The target was the Required for excision 1-B domain containing protein from Euteleostomi.

Target sequence: MSSPDVKSLVRRFYVLQAERVEAYKLFEEGHEAYLRTGPHYDFGHYRQLVHEITKAFCAISNEILEVKERLHRDFDRPDLSEHIEKLQRREKQKLELTAKLQLAKQSVQDHPDDEGCHEKVREIKQDIIKNKEALSEILQDFKYDSEEPE

Starting minibinder sequence: NAEEKVDEALEKLVEKLKEENKDNEDKAALLVVYYRLVVRAAKIVIRALREGDPEVEYYEEKLESLLEYADEQSEAAREFAREVREIVREARQ

All structures and changes in binding described here were predicted by computation, and none was measured in the laboratory.

## Loop position 55

The first mutant carried E55L, in a binder loop where the glutamate made no lasting contact with the target. The change was predicted to leave complex formation essentially unaffected, and the starting design remained the template, the best design so far. The leucine also stayed clear of the target. Elsewhere, binder Y34 came to rest against target L49 and binder R40 formed a hydrogen bond to the backbone of target E19, without evident benefit.

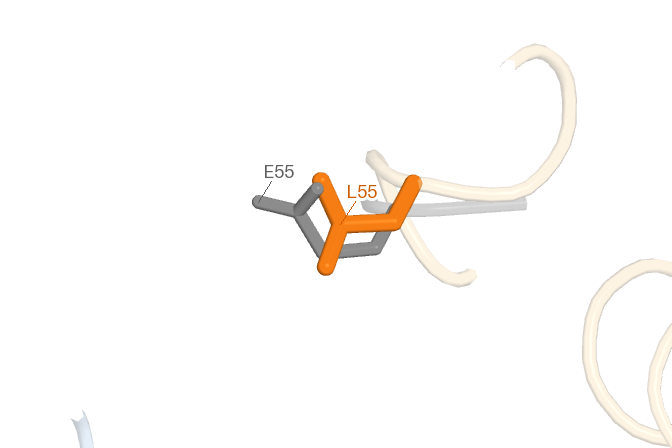
E55L, with no target residue near enough to draw; close-ups show the old side chain in gray, the new one in orange and target residues in blue. Throughout, dashed lines are the polar contacts of just the one model drawn; the description keeps to bonds found in a majority of the models.

## Glutamate at 36

R36E reversed the charge of a binder helix 2 residue that lay against target L26 and formed a salt bridge with target E29. Relative to the template, this mutant was predicted to bind far worse. No reliable complex emerged, plausibly because an attractive ion pair had given way to two carboxylates that repel each other.

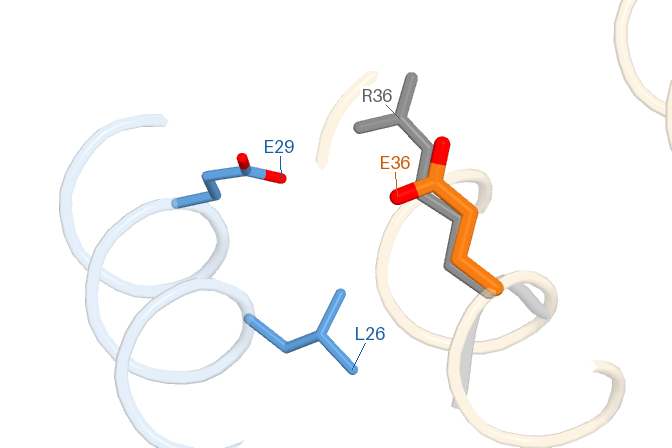
R36E laid onto the template's pose, beside target L26 and E29.

## Arginine at 30

L30R replaced a helix 2 leucine nestled among target G30, Y34, D42, H45 and Y46. Predicted binding under this change was severely impaired, and the binder could not be placed with any certainty. Although target D42 offered a negative charge, this partly aromatic site probably could not accommodate a long side chain whose charged tip is costly to remove from water.

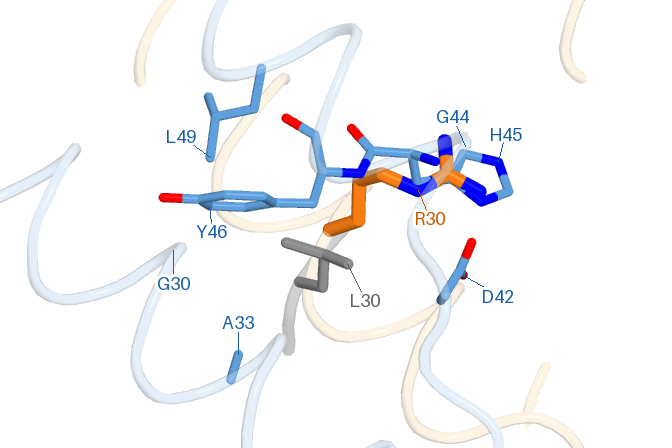
L30R superimposed on the template's pose, with target residues including G30, D42, H45 and Y46.

## Positions 49 and 55

L49I/E55L combined a change in binder helix 2 with the earlier loop change; neither original residue touched the target consistently. This mutant was predicted to engage the target more strongly than the template did, and it became the new template. Neither new side chain made a steady contact, so the contacts did not explain the gain. Since E55L alone had been neutral, L49I was implicated, either by itself or together with L55.

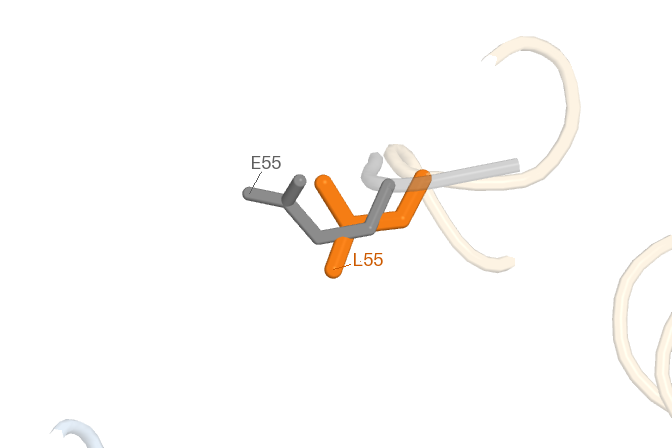
The E55L change of the double mutant, with no target residue close enough to show.

## Valine at 37

L37V shortened a helix 2 side chain that pressed against target L26, E52 and I53. The mutant was predicted to perform far worse than the template and had no well-defined binding mode. Valine is still hydrophobic, but it probably could not reach as far toward target L26 and I53, and its branched β-carbon is less suited to a helix.

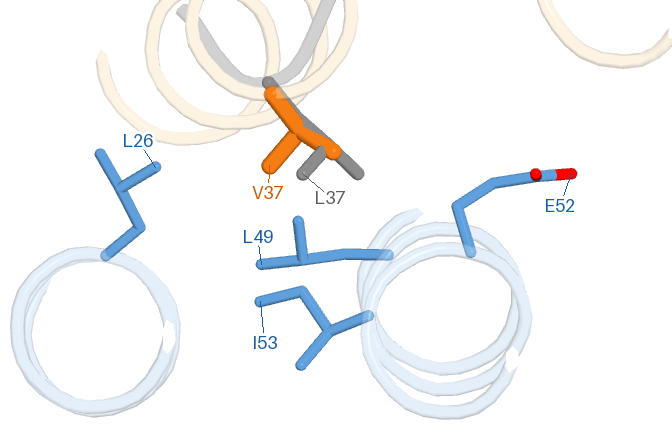
L37V with target L26, L49, E52 and I53.

## Histidine at 40

R40H exchanged a helix 2 arginine that only grazed target E19, L26, A56 and I60. The change was computed to favor complex formation and was carried forward in the template. The histidine settled against target E19 and E22. Arginine might seem the natural partner for two glutamates, but a compact ring apparently fitted this surface better than a long, flexible cation.

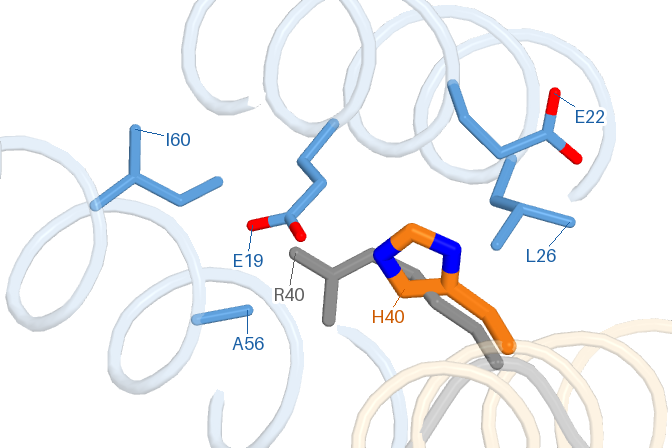
R40H with target E19, E22, L26, A56 and I60.

## Isoleucine at 30

L30I put an isomer in place of the binder leucine held by target G30, Y34, D42, H45 and Y46. Relative to the template, the mutant was expected to bind far worse, and no dependable arrangement of the two chains was found. Because size and hydrophobicity were conserved, the result suggested that the site was sensitive to shape, down to where the side chain branched.

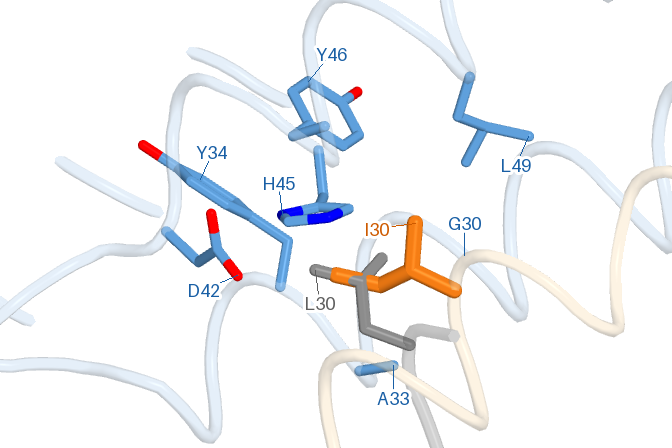
L30I amid target residues including G30, Y34, H45 and Y46.

## Tyrosine at 36

R36Y placed an aromatic ring where the binder's arginine touched target L26, paired with target E29 and sat near the like charge of target K25. Modelled binding was greatly impaired, leaving the geometry of the complex unresolved. Tyrosine would have relieved any repulsion from target K25, but losing the salt bridge probably cost much more.

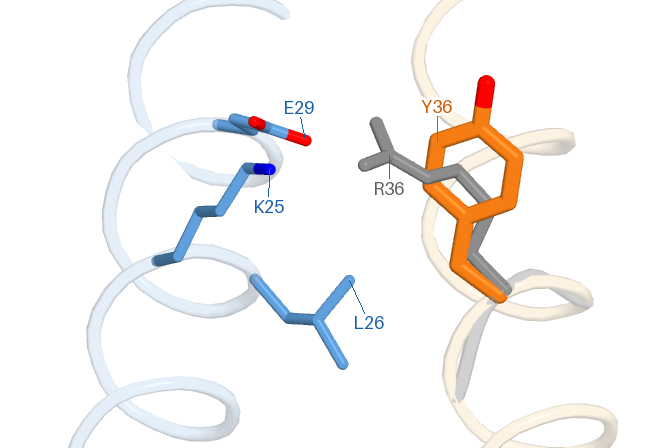
R36Y overlaid on the template's pose, with target K25, L26 and E29.

## Methionine at 53

D53M altered a binder loop aspartate that only brushed target R12 in the template, although the two had formed a salt bridge in the starting design. The mutant was predicted to engage the target much less strongly than the template did. Methionine found no stable contact. Charges attract without close packing, so the aspartate may have contributed more than its light contact implied.

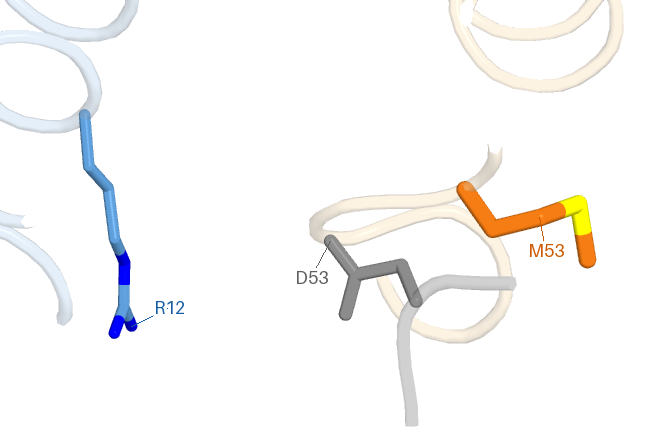
D53M near target R12.

## Glutamine at 34

Y34Q removed a ring on binder helix 2 that rested on target Q48 and E52. Against the target, this mutant was expected to perform far worse than the template, and its placement was uncertain. Glutamine can still form hydrogen bonds, but it probably could not replace the broad, flat surface that tyrosine laid across these polar side chains.

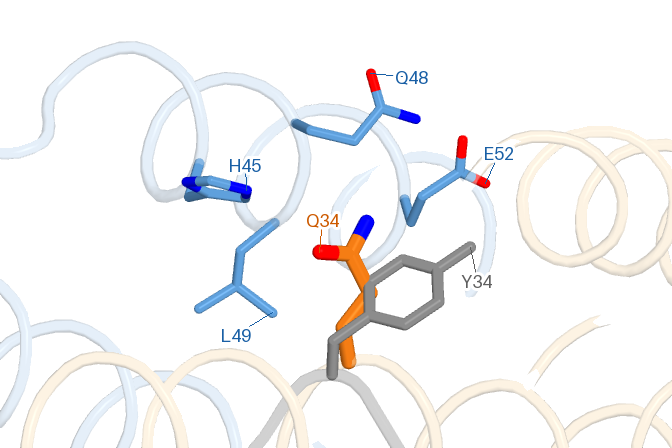
Y34Q with target H45, Q48, L49 and E52.

## Serine at 58

Y58S trimmed a binder helix 3 tyrosine that made only glancing contact with target A59 and E63. The change was predicted to disfavor complex formation by a wide margin. Serine made no persistent contact, and the binder shifted on the target. The ring may have braced the edge of the interface or the binder's own helices; its sparse target contacts alone did not account for the loss.

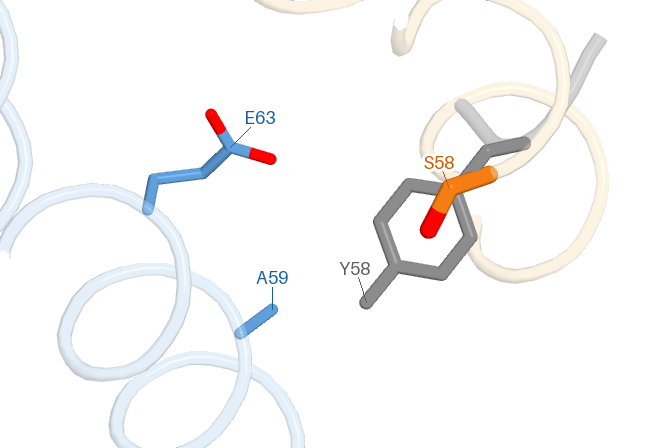
Y58S with target A59 and E63.

## Histidine at 27

K27H replaced a helix 2 lysine that lightly touched target T37, D42 and H45. Binding under this change was computed to be heavily impaired, even though the histidine formed a hydrogen bond to target D42. A mostly neutral ring may have been a poor exchange for a full positive charge near that aspartate.

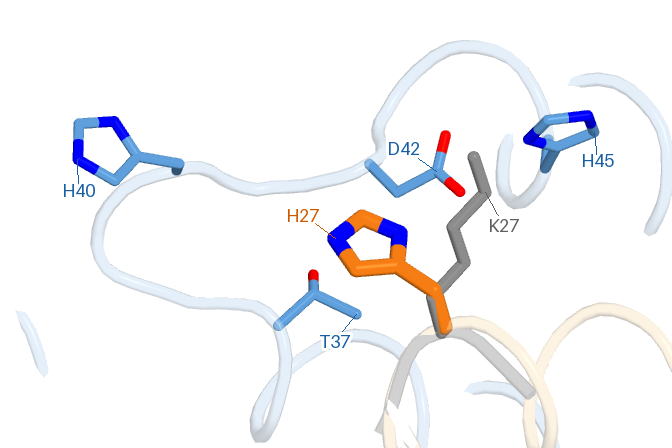
K27H with target T37, H40, D42 and H45.

## Histidine at 44

I44H introduced a polar ring at a helix 2 position where isoleucine leaned on target E19. In the prediction, the mutant engaged the target far less strongly than the template did and adopted no convincing orientation. Isoleucine probably fitted against the methylene groups of the glutamate in a way that histidine could not, despite the success of histidine one turn away at binder position 40.

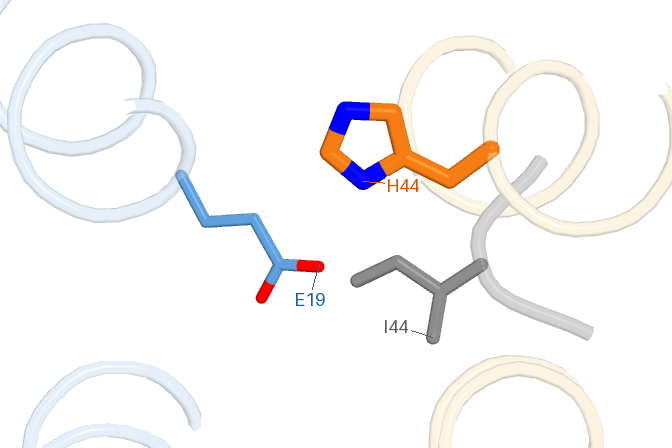
I44H beside target E19.

## Positions 44 and 62

I44V/K62L shortened the same isoleucine facing target E19 and replaced a helix 3 lysine that skimmed target A59. The double mutant was predicted to perform far worse than the template, with no trustworthy complex to inspect. Reduced packing at binder position 44, the lost charge at 62, or both could have been responsible.

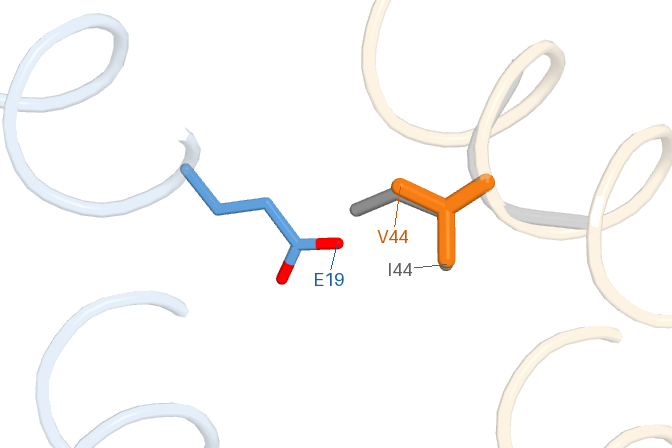
I44V from the double mutant, laid onto the template's pose beside target E19.

## Asparagine at 40

H40N replaced the binder histidine that lay against target E19 and E22. The change was computed to disfavor complex formation strongly. Asparagine only just reached target E22 and L26 and no longer met E19. Taken with the loose contacts of the original arginine, this suggested that the position rewarded the size and shape of the imidazole ring more than polarity alone.

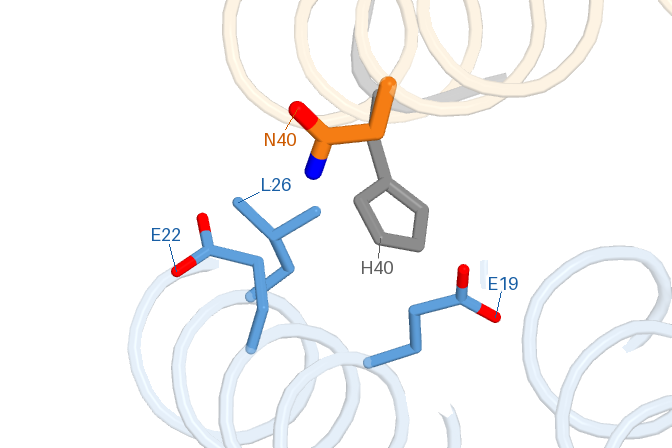
H40N with target E19, E22 and L26.

## Positions 62 and 69

K62I/Y69Q changed two residues of binder helix 3, the lysine at the fringe of target A59 and a tyrosine resting on target Q48. Relative to the template, the mutant was predicted to bind far worse, and its position on the target was undetermined. Lost aromatic packing was one possible cause. However, both double mutants lacking binder K62 had fared badly, and neither change here was tested alone.

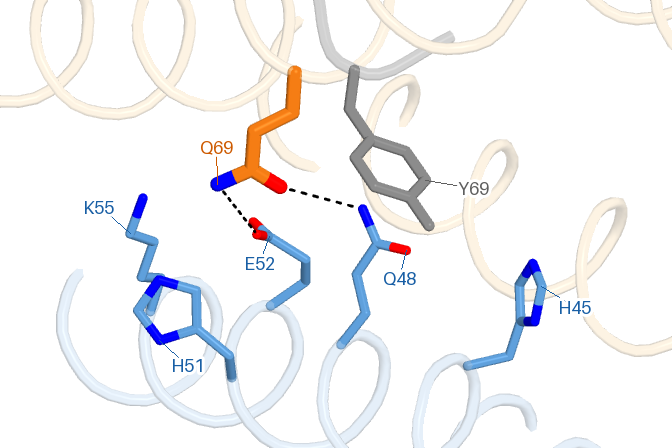
Y69Q from the double mutant, with target H45, Q48, H51, E52 and K55.

## Lysine at 36

R36K substituted another cation for the binder arginine that touched target L26 and paired with target E29 close to target K25. Predicted binding under this change was improved, and the mutant became the new template. Lysine kept both the L26 contact and the salt bridge and also packed against E29, while the close approach to K25 disappeared. Farther along helix 2, binder R47 gained a salt bridge with target E19. Given the results with glutamate and tyrosine, the site appeared to need a positive charge and to prefer the slimmer side chain.

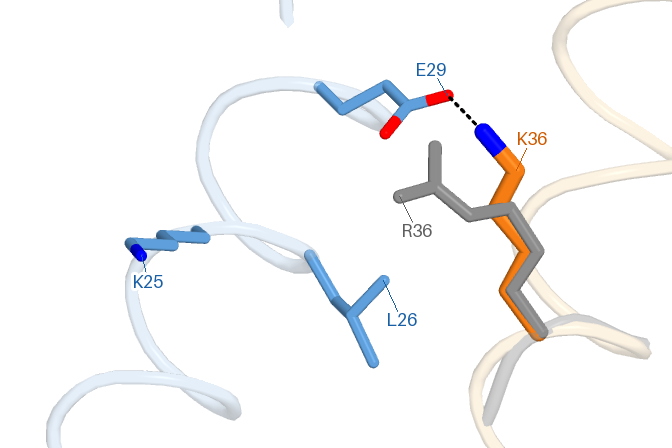
R36K with target K25, L26 and E29.

## Isoleucine at 29

A29I enlarged a helix 2 alanine that was in marginal contact with target A33 and R36. The mutant was predicted to engage the target far less strongly than the template did, and no credible structure of the complex was obtained. The helices probably approached too closely here to admit a bulky, branched side chain, so the alanine's light contact need not have signalled an empty space.

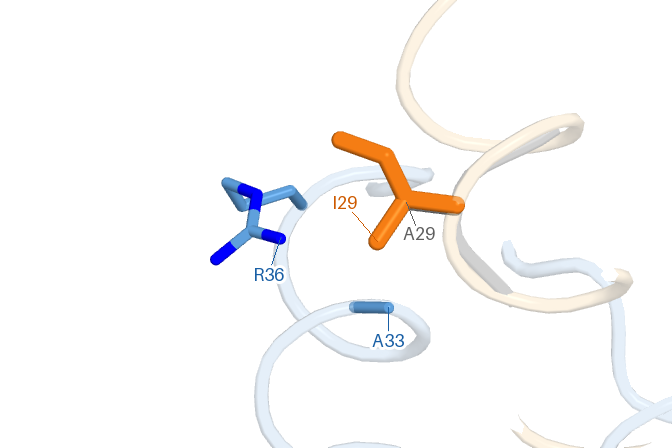
A29I with target A33 and R36.

## The final design and the target's preferences

The best design of the series was the R36K mutant, which differed from the start by R36K/R40H/L49I/E55L. It was predicted to bind far better than the starting design, and its interface was modelled with confidence.

Final sequence: NAEEKVDEALEKLVEKLKEENKDNEDKAALLVVYYKLVVHAAKIVIRAIREGDPLVEYYEEKLESLLEYADEQSEAAREFAREVREIVREARQ

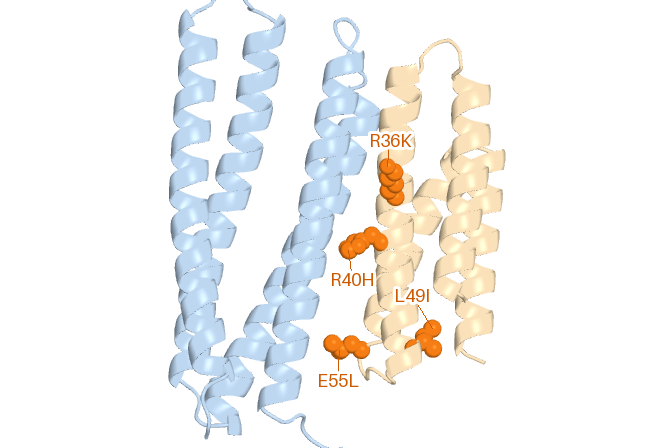
The final complex, with the target in pale blue, the binder in pale orange and the side chains that differ from the start as orange spheres.

The predictions favored an interface carried by binder helix 2, with a hydrophobic core of closely matched shapes: L30 among target G30, Y34, H45 and Y46, and L37 against target L26 and I53. Around this core, they favored a binder with a small residue at 29, tyrosine at 34 over target Q48 and E52, lysine at 36 for target E29, histidine at 40 against target E19 and E22, and isoleucine at 44 on target E19.

Other modelled contacts were never varied individually. Binder L31 and V33 extended the core, and binder D26 and R47 paired with target R36 and E19, respectively. On helix 3, Y59 formed hydrogen bonds to target R12 and E63, while binder K62, L66 and Y69 lay along target A59, E52 and Q48.

At the rim, the predictions favored keeping binder K27, Y58 and D53, the last of which paired with target R12 in the final complex. They argued against treating such lightly contacting residues as free to change, and against added bulk at binder position 29, charge or β-branching at 30, a shorter side chain at 37, loss of the rings at 34 and 40, or loss of the positive charge at 36.